# Mutations in a minibinder against a Dactylosporangium UPF0102 protein

The starting design was a 64-residue, three-helix minibinder modelled against an arginine-rich face of UPF0102 protein GCM10007977_022110 from Dactylosporangium. None of these binders was made or assayed, and all structures and binding effects are predictions.

Target sequence (possibly one domain of the protein): MAESRAMTHHNQIVAGYGERLAGRYLVSQGLVILDRNWLTPRGELDLIARDGPDVVFVEVKTRRSVRYGGPAEAVVPSKARRVRRLALQWLASNDASYRNVRFDVVSILLSRPIAVQHLRGAF

Starting binder: NEDEELENYPPEEKKKLIKAYKKAIKNETKVVKEAIKAGDIEKVEMNFPILVALITDLIELEKQ

Predicted complex (target, then binder):
């Protein structure tokens, strides 16, 4: 019980660090961060960025070891639908002007050095 | 309960969400049409699945 709660807290810290690394990576690639950790009662969007005329919603996956997943960067269909619904809510709430929407995955491996994989249009 | 709230949107929120989907579908349709005219296969392959996903999401949302 206590171990499970401690693991949950630790995973949240690791996820937050990964999201910061993903944000820096996206900026280095020319994207402009519009929002992060956008919370609603129905879920959360990790990172929201502008890539030229497009708005990109980025799911961040953070892991400490390659053994925890290969291209597990895939987003299962039910999660993909939820993220897309949240994304459209964000767009409406911000009265955003955009040409296109895109849904990306950024995978962060906490290795030496940090490894970043960016899957454009992943879902 | 809380799980039902996650599935059922208040009518006003649902209406706004439907509008947002229709706007996104219109924009994505234009992008795909332009890519086809330009013969830009990579852009079609990138954007056509997004269009399909948005349309299926809207159909499912309107059934609720």
């Amino acid at each position: 019980m206590a171990e499970s709660r401690a693991m949950t807290h630790h995973n949240q810290i690791v996820a937050g660090y990964g999201e910061r690394l993903a944000g820096r990576y996206l900026v280095s690639q020319g994207l402009v961060i519009l929002d992060r950790n956008w919370l609603t009662p129905r879920g959360e969007l990790d990172l929201i960025a502008r890539d030229g005329p497009d708005v990109v919603f980025v799911e961040v996956k953070t892991r400490r070891s390659v053994r925890y997943g290969g291209p597990a960067e895939a987003v299962v269909p039910s999660k993909a639908r939820r993220v897309r619904r949240l994304a459209l809510q964000w767009l409406a709430s911000n009265d955003a002007s955009y040409r296109n929407v895109r849904f990306d995955v950024v995978s962060i491996l906490l290795s030496r050095p940090i490894a970043v994989q960016h899957l454009r249009g992943a879902f | 309960n809380e799980d039902e709230e996650l599935e059922n949107y208040p009518p006003e929120e649902k209406k706004k969400l439907i509008k947002a989907y229709k706007k996104a579908i219109k924009n994505e349709t234009k992008v795909v049409k332009e890519a086809i005219k330009a013969g830009d296969i990579e852009k079609v392959e990138m954007n056509f699945p997004i269009l399909v996903a948005l349309i299926t999401d809207l159909i499912e949302l309107e059934k609720q």

Binder helix 2 ran along much of the site. Its L17, A20 and Y21 gathered around L88 on a target helix, while N27, E28, V31 and E34 met the target's Y98, R99 and N100. Binder helix 3 contacted target R120, N100, R102, R84 and R81, and brought K43 near the like charge of R99. Binder L6, Y9 and E13 lay against R42 in a target loop.

Each candidate was made from, and compared with, the best design so far, called the template.

## 1. E45->K

Binder E45, in helix 3, had no stable contact with the target. Reversing its charge left predicted affinity about the same, and the template was kept. K45 was also free of the target, which probably explains the tolerance, although binder Y9 gained a hydrogen bond to target Q89 elsewhere.

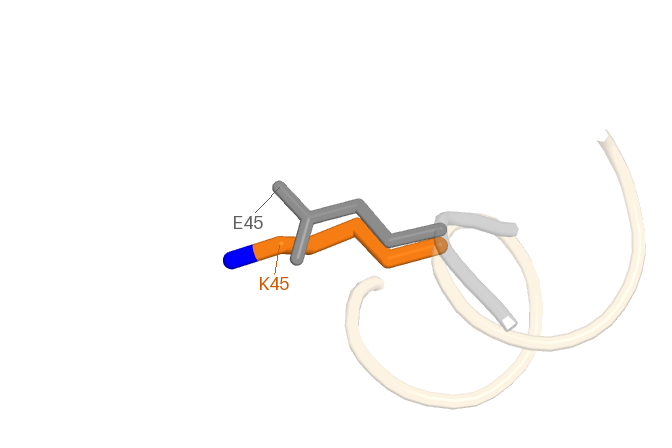
E45->K, with no target residue near enough to draw; close-ups show the old side chain in gray, the new one in orange and target residues in blue. Only one of the repeated predictions is pictured each time, with dashes for its possible hydrogen bonds; the text follows the consensus of the predictions, so the two can differ.

## 2. N47->E

Binder N47, in helix 3, hydrogen-bonded to N100 on a target strand. The glutamate candidate was expected to be a much weaker binder and was discarded. It could not be placed reliably on the target. Glutamate is longer, charged and unable to donate a hydrogen bond, which may have been hard to accommodate in this template, where binder E28 already presented an acid to N100.

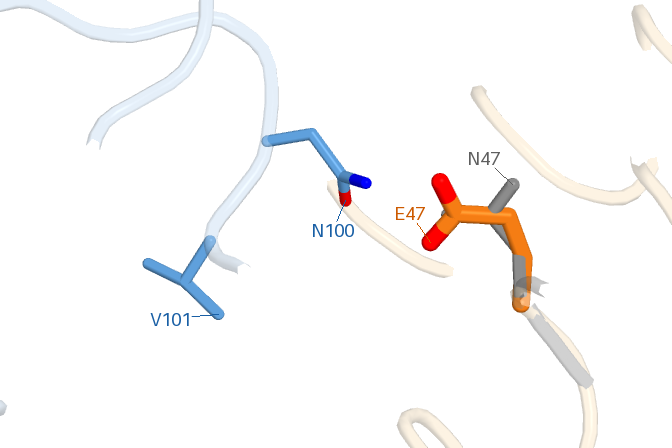
N47->E laid onto the template's pose, with target N100 and V101.

## 3. E7->D

This mutation shortened an acidic side chain in binder helix 1 that made no persistent target contact. It was expected to reduce affinity and was not retained. D7 formed a salt bridge with target R85, but binder N27 lost its hydrogen bond to the backbone of target Y98. The new ion pair may have come at the cost of a poorer fit further along the interface.

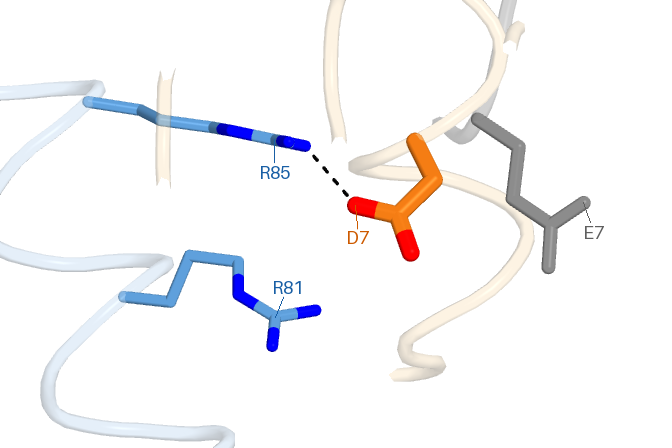
E7->D, with target R81 and R85.

## 4. A20->T and N27->S

Both mutations lay in binder helix 2, where A20 rested against target L88 and N27 hydrogen-bonded to the backbone of target Y98. Predicted affinity was far lower, and the pair was dropped. No reliable binding arrangement emerged. The branched threonine may have crowded L88, or serine may have been too short to reach Y98; the two effects could not be separated.

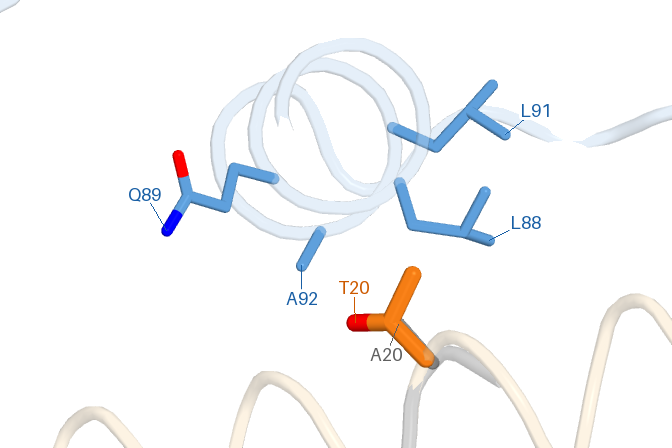
A20->T laid onto the template's pose, with target L88, Q89, L91 and A92.

## 5. E5->I and Y21->D

Binder E5, in helix 1, had no lasting target contact, whereas Y21, in helix 2, lay against target R85 and L88 and hydrogen-bonded to the R85 backbone. Together the mutations were expected to reduce affinity sharply, so the template stayed. The model gave no dependable pose. Replacing an aromatic ring with a short, charged group beside a leucine is a plausible cause, but neither mutation was examined alone.

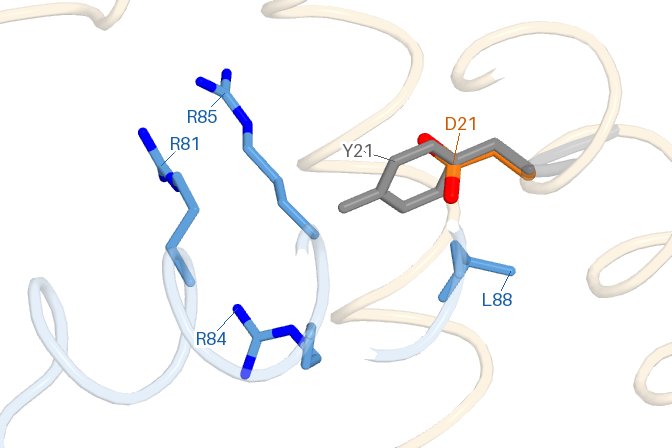
Y21->D laid onto the template's pose, with target R81, R84, R85 and L88.

## 6. I50->S

Binder I50, in helix 3, leaned on R102 of a target strand. The serine candidate was expected to be a stronger binder and became the template. S50 made no consistent target contact, so no new interaction accounted for the gain. A small polar side chain may have relieved crowding or left the charged end of R102 better exposed to water.

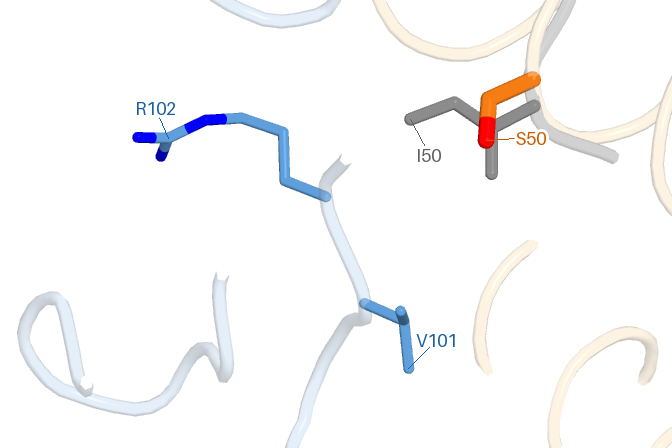
I50->S, with target V101 and R102.

## 7. E2->D

Binder E2, at the start of helix 1, did not engage the target in this template. With aspartate there, predicted affinity was essentially unchanged, and the mutation was not adopted. D2 also stayed clear of the target, as might be expected of a conservative exchange near the chain end.

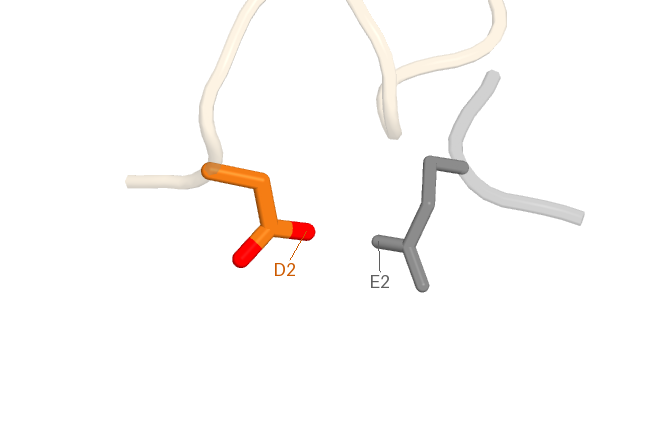
E2->D, with the old binder laid onto the new pose and no target residue near enough to draw.

## 8. D57->N

Binder D57, in helix 3, formed a salt bridge with R84 on the target helix. Changing it to asparagine was expected to reduce affinity greatly, and the candidate was set aside. Its position on the target became uncertain. Because asparagine keeps nearly the same shape, the negative charge was probably what mattered beside this arginine.

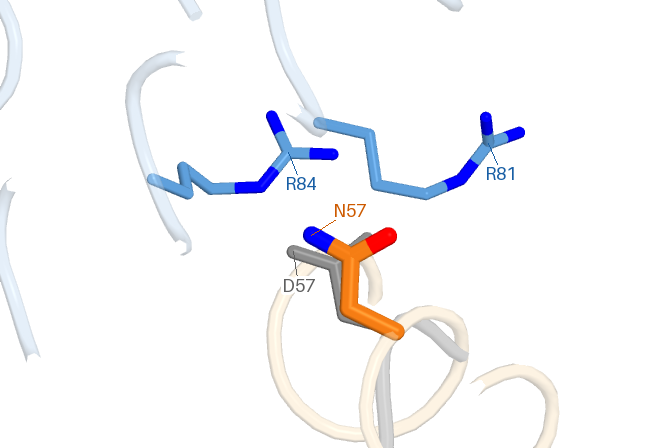
D57->N laid onto the template's pose, with target R81 and R84.

## 9. E13->K

Binder E13, early in helix 2, was paired with target R42 through a salt bridge. The lysine candidate was expected to be a far weaker binder and went no further. No well-defined complex was obtained. The reversal presumably turned attraction to R42 into repulsion, loosening that end of the interface.

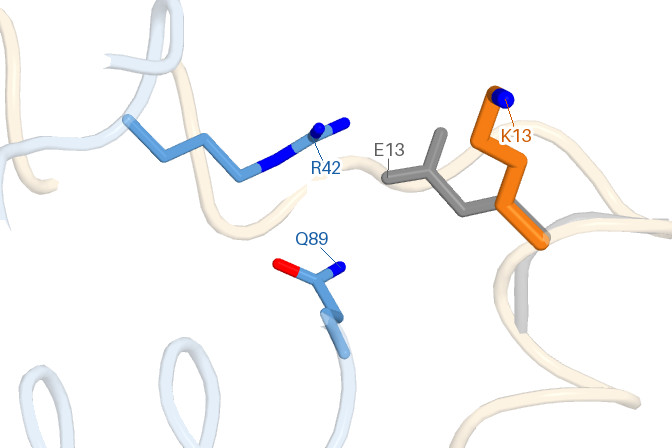
E13->K laid onto the template's pose, with target R42 and Q89.

## 10. E60->P

Binder E60, near the end of helix 3, only grazed target R85. Proline at this position was expected to enhance affinity and joined S50 in the template. P60 had no regular target contact, but binder E2 now lay against target R81 and formed a salt bridge with R85, and binder Y9 hydrogen-bonded to target Q89. Proline disrupts helices, so it may have reshaped the binder's tail and let helix 1 approach the target.

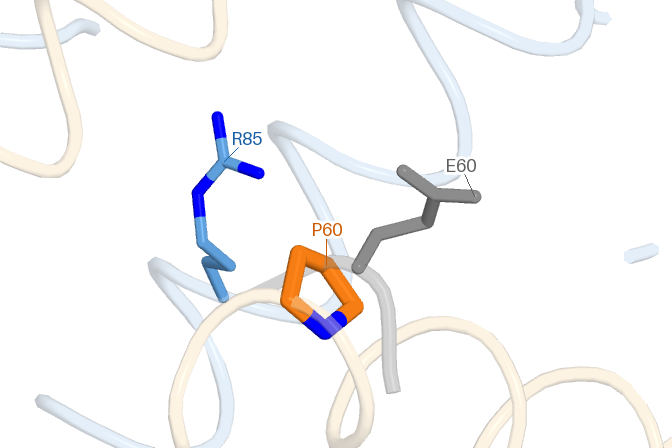
E60->P, with target R85.

## 11. M46->I

Binder M46, in helix 3, made marginal contact with R120 in a target loop. Isoleucine made little difference to predicted affinity, and methionine was retained. I46 brushed target G121 instead. Such light contact probably gave little basis for preferring either hydrophobic shape.

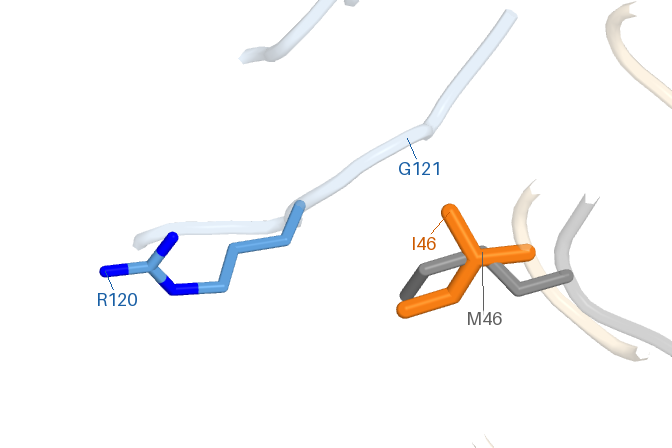
M46->I, with target R120 and G121.

## 12. E28->K and K30->E

These mutations exchanged charges within binder helix 2, where E28 hydrogen-bonded to target N100 and K30 had no settled target contact. Predicted affinity was higher, and both were carried into the template.

K28 kept the bond to N100 and added one to the backbone of target V101, while E30 lightly touched target R99. Binder N27 and V31 gained packing against target Y98 and R99, respectively, and the backbone of binder A24 hydrogen-bonded to Y98. Binder E2 lost its salt bridge with target R85. Lysine can donate to a backbone carbonyl, which glutamate cannot, and an acid may suit the vicinity of R99, but neither mutation could be credited alone.

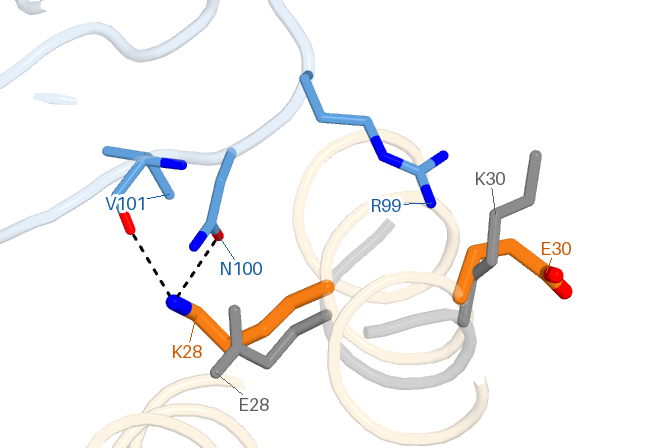
E28->K and K30->E, with target R99, N100 and V101.

## 13. A53->N

Binder A53, in helix 3, sat against target R84. The asparagine candidate was expected to bind about as strongly as the template, which remained in place. N53 preserved the packing on R84, suggesting room for a somewhat larger polar group but no benefit from it.

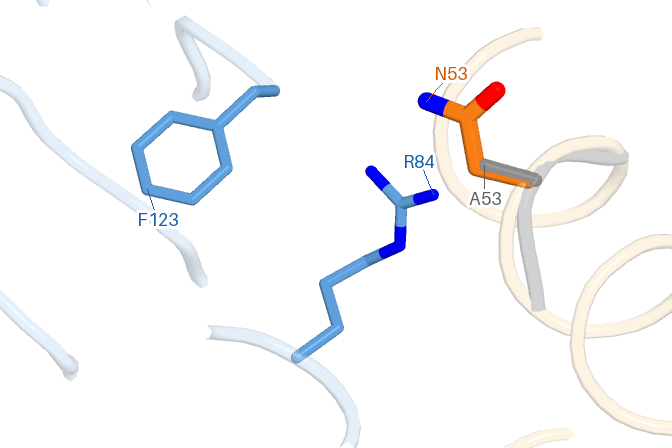
A53->N, with target R84 and F123.

## 14. N27->K

Binder N27, in helix 2, lay against target Y98 and hydrogen-bonded to its backbone. Lysine was expected neither to enhance nor to reduce affinity appreciably, and was not kept. K27 maintained both interactions and also packed against target R99, while binder V31 lost its packing there. One contact apparently substituted for another, and either side chain could serve as the hydrogen-bond donor.

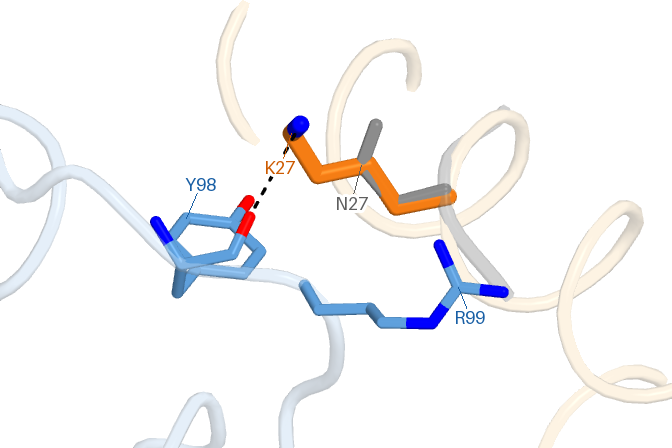
N27->K, with target Y98 and R99.

## 15. E5->D

In the current template, binder E5 in helix 1 formed a salt bridge with target R85. Predicted affinity held roughly steady with aspartate, so the template did not change. The shorter D5 only skimmed R85, implying that this salt bridge contributed little.

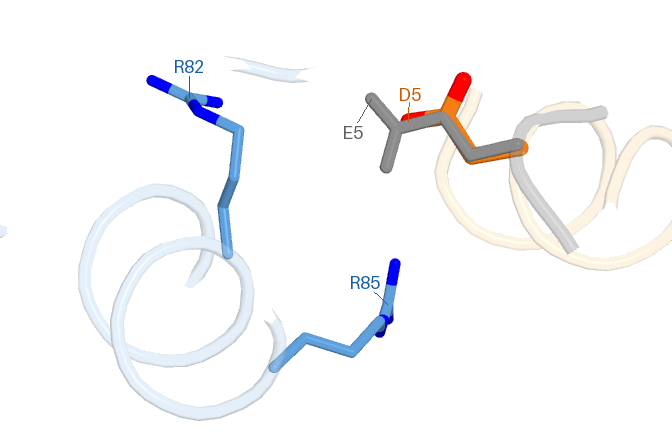
E5->D, with target R82 and R85.

## 16. E2->D and E30->K

Binder E2 now packed against target R81 and formed a salt bridge with it, while E30 made slight contact with target R99. The double mutation gave a similar predicted affinity and was not taken forward. D2 kept the salt bridge, K30 had no sustained target contact, and binder E34 lost its salt bridge to R99. Tolerance of the original lysine at position 30 hinted that K28 mattered more in candidate 12, although the accompanying D2 left this uncertain.

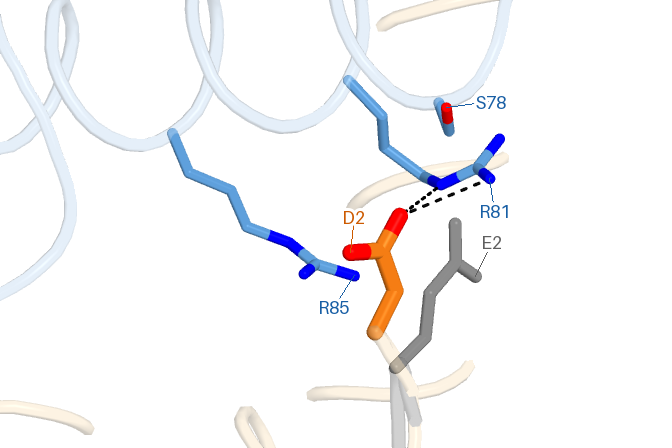
E2->D, with target S78, R81 and R85.

## 17. E5->F and N47->E

Binder E5 was ion-paired with target R85, and binder N47 hydrogen-bonded to target N100. This candidate was expected to be neither a stronger nor a weaker binder, and the template stood. F5 packed against target R42, E47 kept a hydrogen bond to N100, and binder E2 regained a salt bridge with R85, perhaps compensating for E5.

The result contrasted with candidate 2, where N47->E alone greatly lowered predicted affinity. Lysine had since replaced the acid at binder position 28, possibly making another acid near N100 acceptable, though F5 or the other retained mutations could also have contributed.

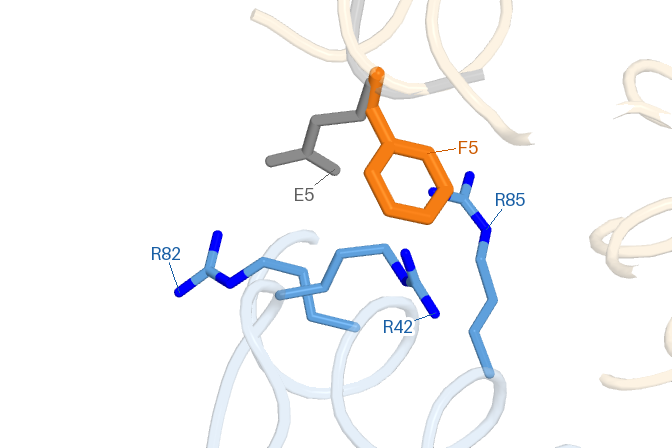
E5->F, with target R42, R82 and R85.

## The final design and what the target favors

The best design was candidate 12, which carried E28->K, K30->E, I50->S and E60->P. It was expected to be a much stronger binder than the starting design, and its interface was modelled with confidence.

Final binder: NEDEELENYPPEEKKKLIKAYKKAIKNKTEVVKEAIKAGDIEKVEMNFPSLVALITDLIPLEKQ

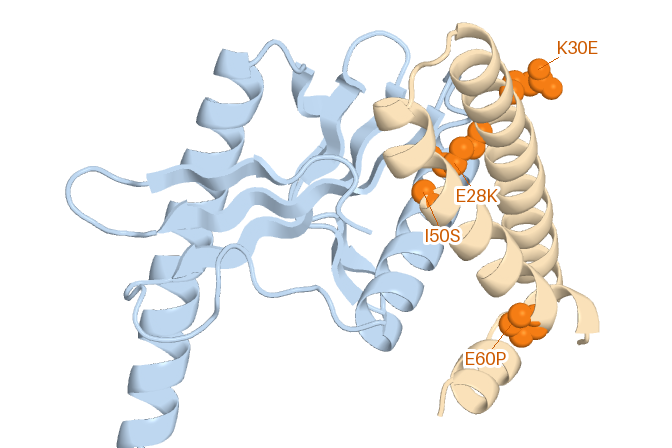
The final complex, with the target in pale blue, the binder in pale orange and side chains that differ from the start as orange spheres.

The predictions favored acids at binder positions 13 and 57, facing target R42 and R84; reversing the first or neutralizing the second was very costly. Salt bridges from binder E5 and E34 appeared more dispensable. Binder L17, A20 and Y21 supplied nonpolar packing around target L88, and the models argued for preserving it, although positions 20 and 21 were changed only alongside other mutations.

Along target Y98 to V101, the predictions favored hydrogen-bond donors able to reach the backbone: asparagine or lysine at binder position 27, and lysine at 28, introduced together with E30. Position 47 needed a partner for target N100, with asparagine the safer choice and glutamate tolerated only in a later background. Serine was preferred to isoleucine at position 50, beside target R102, and proline to glutamate at 60, while positions 2, 45, 46 and 53 accepted the substitutions tried.

The predictions did not favor simply adding contacts to the target's arginines: D7 gained a salt bridge yet lowered predicted affinity, whereas S50 gave up a contact and raised it.